# Mutations in a minibinder against a MarR-type protein

The target is an HTH MarR-type domain-containing protein from Burkholderiaceae.

Target sequence: MSIDVQTPEAADTSTSEGAYQLDTMDRDTNIGRLVHRVRHALVTHIDSALASLDLTAAQWTVVIYLAEDLATTPAELSRLLHYDPGAMTRLIDRLEKKNIVKRAPSDADRRSVVVSLTEQGRALYPEIRPLIIDVLNHLLRGFSQTEVKQLENLLLRVLHNA

The starting design is a helical minibinder of 81 residues.

Starting sequence: SDAEFRRILATVDARKALIAYRYSGGRDRSKSEDALKTALRDYLRAANGLSPSQEPPPVETEAEILAALASVRDEYFKFLS

The site is mostly helical. Binder helix 1 runs past target K149 to H160 and on to E68, D69 and Y125, while helix 3 mainly meets target L70, E76, R79 and L80. Every structure and binding outcome here is computed, with nothing measured. Each round mutates the best design so far, called the template, and is compared with it.

## Round 1: R15→K and F79→Y

Binder R15, in helix 1, hydrogen-bonds to the backbone of target E68, and binder F79, in helix 3, packs against target L156 and L159. Predicted binding is reduced, so the template stays. K15 forms a salt bridge with E68, while Y79 keeps only L156. A hydroxyl may suit these leucines poorly, though either mutation could be responsible.

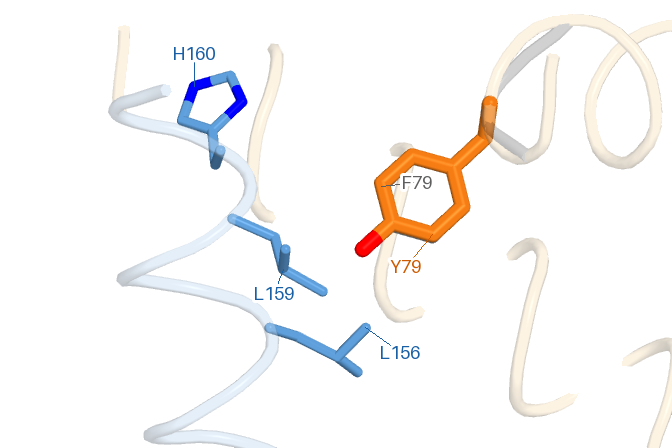
Binder F79→Y beside target L156, L159 and H160, with the old side chain gray, the new one orange and target residues blue. Dashes in these pictures mark polar contacts in a single prediction; the description keeps to bonds found in a majority of the models.

## Round 2: Y23→S and F77→R

Binder Y23, in helix 1, rests on target Y125, and F77, in helix 3, lies against target L70, E76, R79 and L80. The pair gives a large predicted loss and is dropped. S23 trades its packing for a hydrogen bond to target R129. R77 takes over the links that binder R73 made to L70 and E76, but loses target L80 and brings positive charge near R79. The new polar contacts probably cannot replace two aromatic rings.

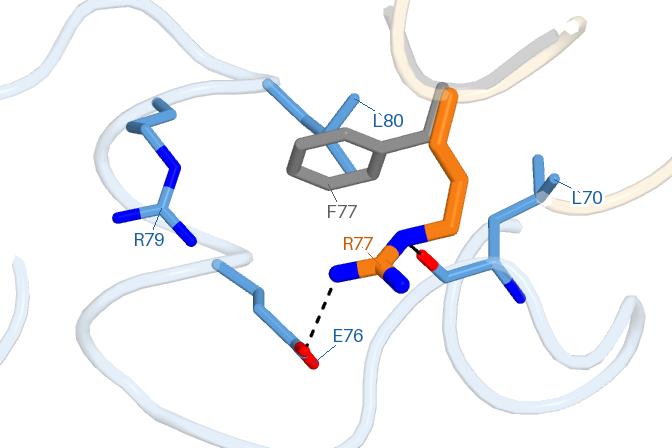
Binder F77→R with target L70, E76, R79 and L80.

## Round 3: R15→K and Y76→L

Binder R15 bonds to the target E68 backbone, and Y76, in helix 3, touches target L70. Predicted binding is essentially unchanged, and the template is retained. K15 forms a salt bridge with E68 and L76 still meets L70, so both appear to be adequate substitutes. This points to F79→Y as the likelier cause of the loss in round 1.

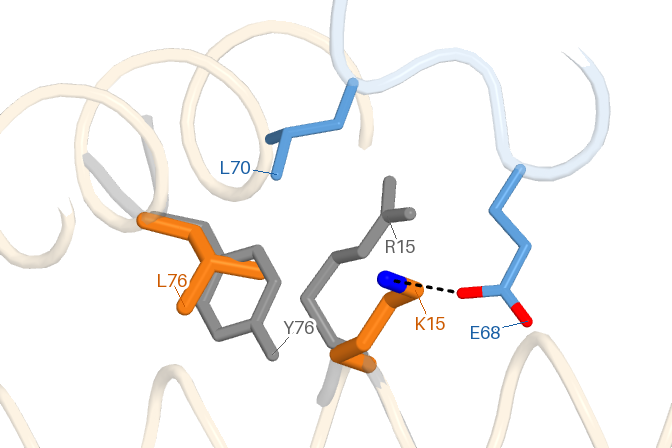
Binder R15→K and Y76→L with target E68 and L70.

## Round 4: L9→I and F79→I

Binder L9, in helix 1, only grazes target N153 and L156, whereas F79 sits against target L156 and L159. The variant is predicted to bind more tightly and becomes the template. I9 and binder F5 now both pack against N153, while I79 only brushes the leucines. Helix 1 may seat better, but neither mutation can be credited alone.

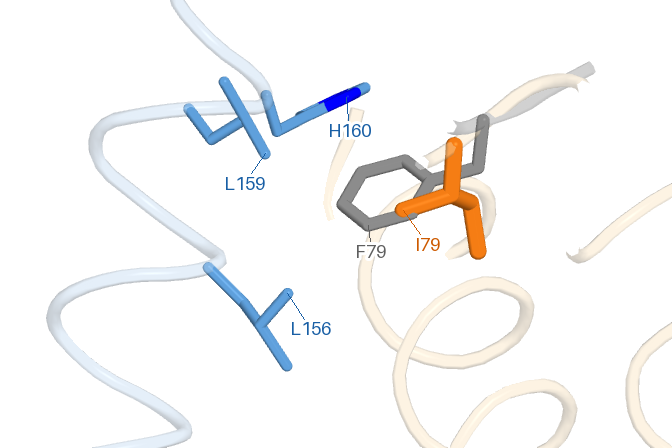
Binder F79→I with target L156, L159 and H160.

## Round 5: R22→H

Binder R22, in helix 1, forms a salt bridge with target D69 and a hydrogen bond to the E68 backbone. The mutation is predicted to be very harmful and is discarded. H22 makes no lasting target contact, although binder Y23 gains a hydrogen bond to target R129. Histidine, shorter and mostly neutral, probably lacks the reach and charge this acidic spot favors.

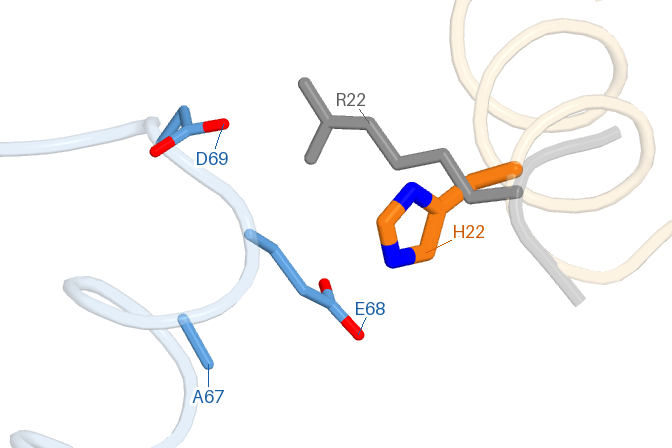
Binder R22→H with target A67, E68 and D69.

## Round 6: I19→N and S81→E

Binder I19, in helix 1, leans on target E68, and the terminal S81 touches and hydrogen-bonds to target R79. This design is predicted to bind more weakly, leaving the template in place. E81 forms a salt bridge with R79, but N19 has little contact with E68. Lost nonpolar packing may outweigh the new charge pair, though the two effects are not separated.

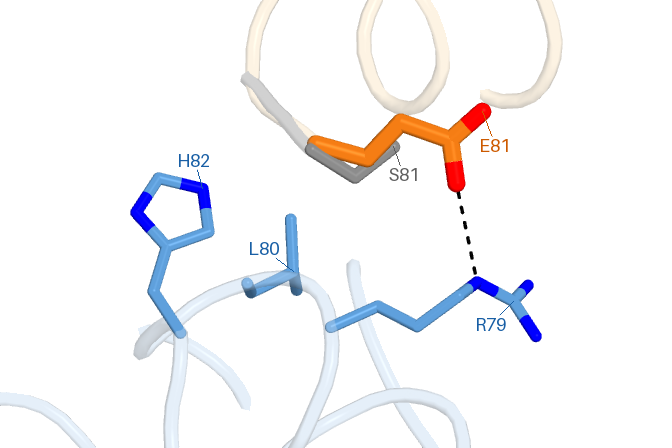
Binder S81→E with target R79, L80 and H82.

## Round 7: I8→T and F77→E

Binder I8, in helix 1, contacts target H160, and F77 covers target L70, E76, R79 and L80. Predicted binding is sharply reduced, and both mutations are dropped. The binder cannot be placed reliably, so its new contacts are unknown. A carboxylate near two leucines and the acidic E76 is a plausible cause, and the smaller, more polar T8 may contribute.

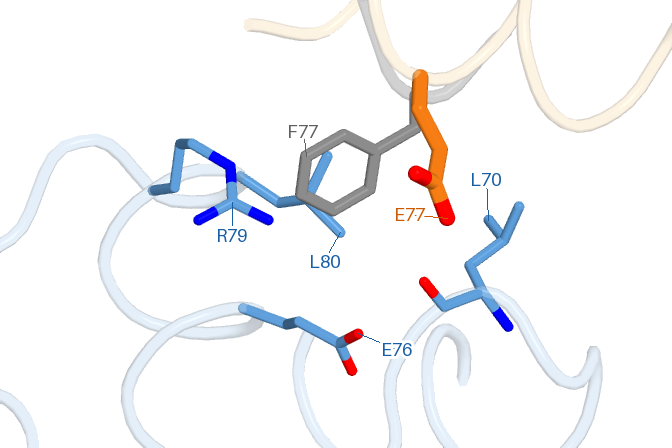
Binder F77→E with target L70, E76, R79 and L80.

## Round 8: Y76→W

Binder Y76 packs against target L70. The result is a large predicted loss, so tyrosine stays. W76 still touches L70, while binder F5 loses target N153 and R15 gains a salt bridge with target E68. These contacts do not explain so large an effect. Since leucine was tolerated in round 3, the indole may simply be too bulky.

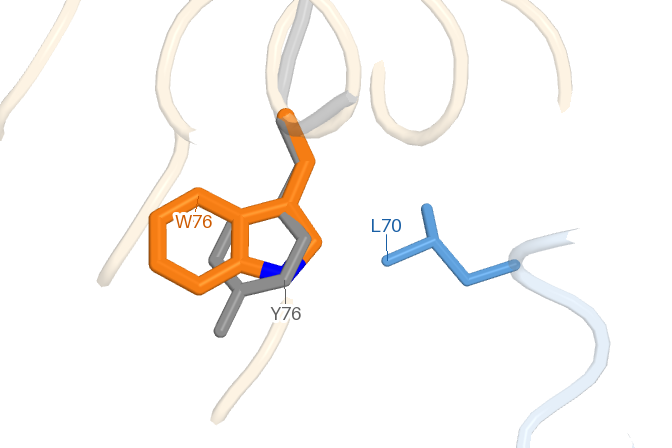
Binder Y76→W with target L70.

## Round 9: I9→T and V12→W

In helix 1, binder I9 meets target N153 and V12 meets target L156. The variant is predicted to bind far more weakly and is set aside. T9 hardly reaches N153, while W12 stays on L156 and binder I8 joins it. Weaker packing at position 9, crowding at 12, or both could be responsible.

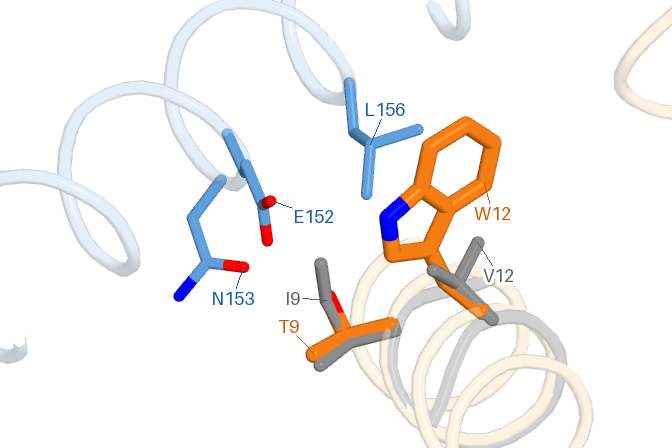
Binder V12→W and I9→T with target E152, N153 and L156.

## Round 10: L80→K

Binder L80, in helix 3, packs against the target's own L80. Lysine here is predicted to be very harmful, and the template stands. The modelled complex has no dependable arrangement from which to read contacts. The likely cost is that of putting a charge into a leucine-to-leucine contact.

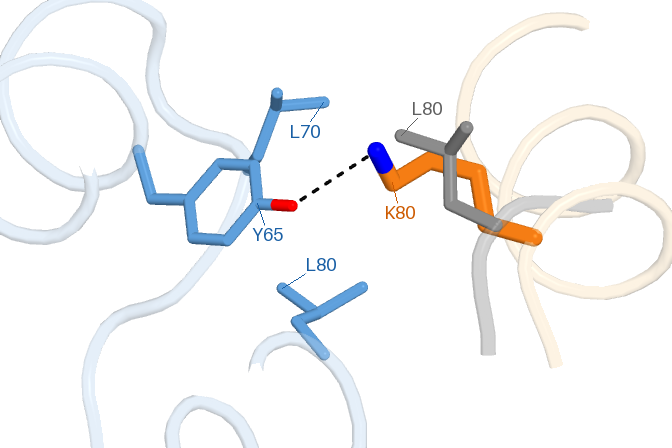
Binder L80→K with target Y65, L70 and L80.

## Round 11: R73→Q

Binder R73, in helix 3, lies along target L70, hydrogen-bonds to its backbone and forms a salt bridge with target E76. Predicted binding is greatly reduced, so arginine is kept. Q73 offers only a hydrogen bond to the backbone of target D69. Glutamine apparently lacks the length and charge to hold both L70 and E76.

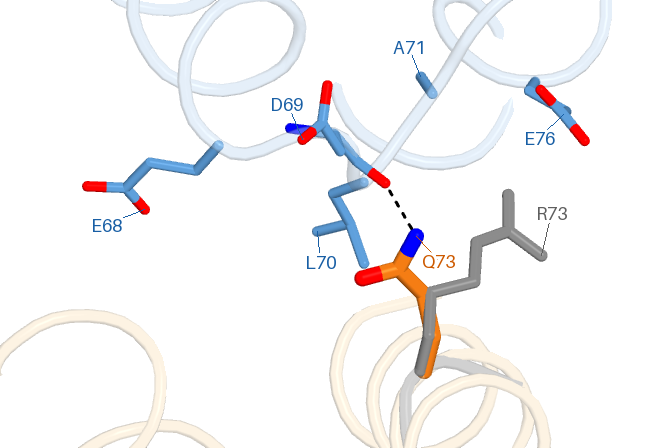
Binder R73→Q with target E68, D69, L70, A71 and E76.

## Round 12: F5→V and I79→A

Binder F5, in helix 1, spans target N153, L156 and R157, while I79 lightly touches target L156 and L159. Together the mutations give a predicted loss and are not carried forward. V5 reaches only R157, and A79 has no persistent target contact. Both shrink the nonpolar surface facing this target helix, which probably accounts for the result.

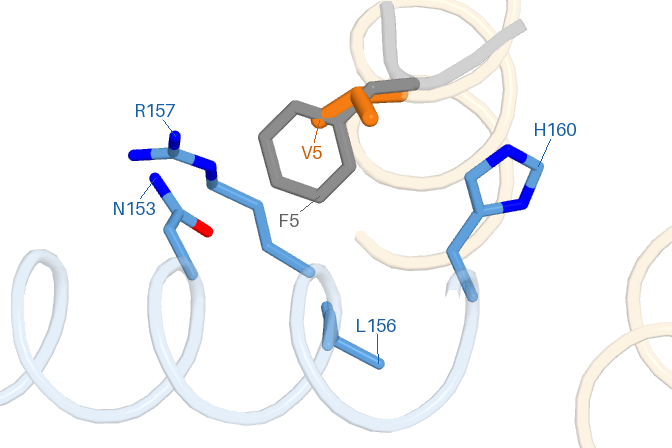
Binder F5→V with target N153, L156, R157 and H160.

## Round 13: F5→Y and Y23→R

Binder F5 lies across target N153, L156 and R157, and in this template Y23 contacts target Y125 and R129. The design is predicted to bind more weakly and is dropped. Y5 gains a hydrogen bond to the N153 backbone but loses L156. R23 leaves Y125 and sits against the similarly charged R129. Either lost packing or repulsion could explain the decline.

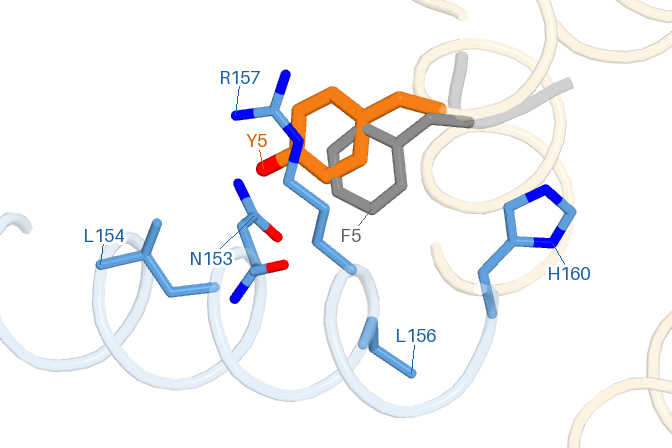
Binder F5→Y with target N153, L154, L156, R157 and H160.

## Round 14: Y23→W

Binder Y23 rests against target Y125 and R129. The mutation is predicted to be helpful, and this design becomes the template. W23 keeps both contacts, extends to target P126 and hydrogen-bonds to Y125. The broad indole probably covers this patch more fully than tyrosine, and far better than the serine or arginine tried earlier.

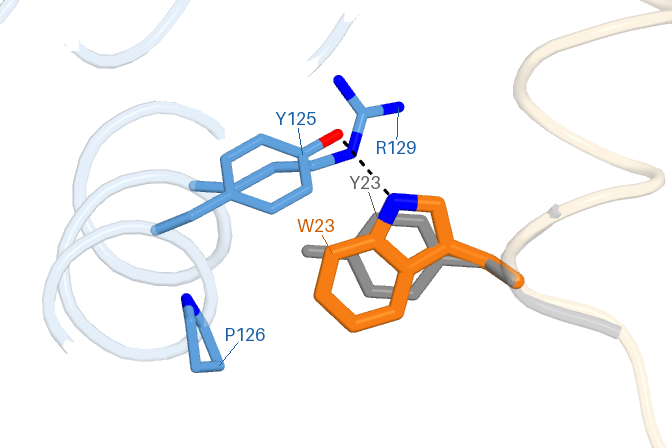
Binder Y23→W with target Y125, P126 and R129.

## Round 15: S1→P and R73→Q

Binder S1, at the N terminus, skims target H160, and R73 engages target L70 and E76. A large predicted loss follows, and the template is retained. P1 has no stable contact, Q73 again bonds only to the target D69 backbone, and binder S81 loses its hydrogen bond to target R79. Given round 11, R73→Q is probably enough to explain this.

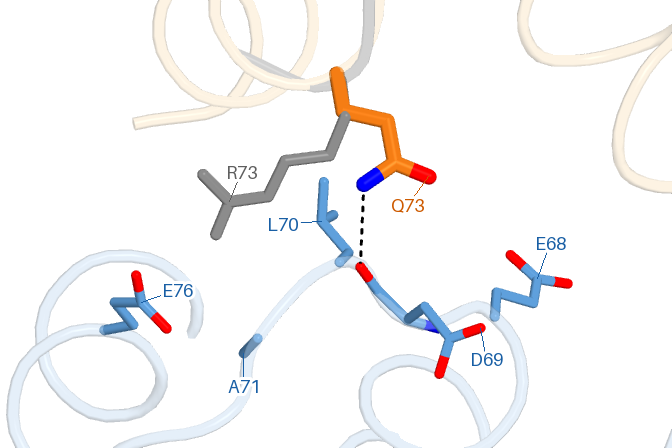
Binder R73→Q with target E68, D69, L70, A71 and E76.

## Round 16: V12→I and F77→R

Binder V12 contacts target L156, and F77 sits among target L70, E76, R79 and L80. Predicted binding is much reduced, so neither mutation is kept. I12 stays on L156, but binder F5 and I9 lose target N153. R77 again pairs with E76, gives up target L80 and approaches the positive R79. Its recurrence from round 2 makes F77→R the main suspect, although it is never tested alone.

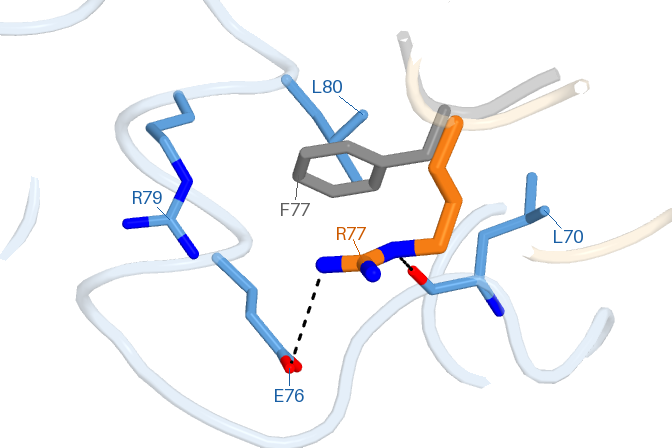
Binder F77→R with target L70, E76, R79 and L80.

## The best design

The best design comes from round 14 and carries L9→I, Y23→W and F79→I. It is predicted to bind more tightly than the starting design, with a confidently modelled interface.

Final sequence: SDAEFRRIIATVDARKALIAYRWSGGRDRSKSEDALKTALRDYLRAANGLSPSQEPPPVETEAEILAALASVRDEYFKILS

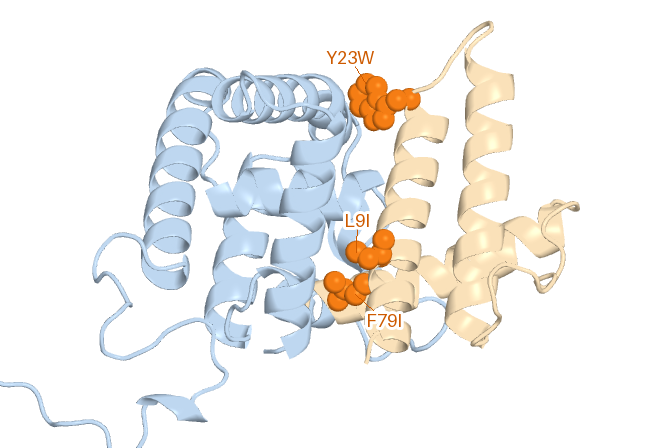
The final complex, with the target pale blue, the binder pale orange and side chains that differ from the start as orange spheres.

## What the target wants from a binder

The predictions favor long, positive side chains at binder positions 22 and 73, where arginines pair with target D69 and E76 and bond to the nearby backbone. They also favor leucine at binder 80, against target L80, and tryptophan at 23, over target Y125, P126 and R129. Single mutations support each of these choices.

Paired mutations suggest keeping phenylalanine at binder 77, between target L70 and L80, and at 5, across target N153, L156 and R157. Compact nonpolar residues appear to suit binder 8, 9, 12, 19 and 79. Lysine at 15 with leucine at 76 appears harmless.

The predictions argue against charge at binder 77 or 80, shorter neutral residues at 22 or 73, and tryptophan at 76. Here, a new hydrogen bond or salt bridge seldom appears to repay lost nonpolar packing.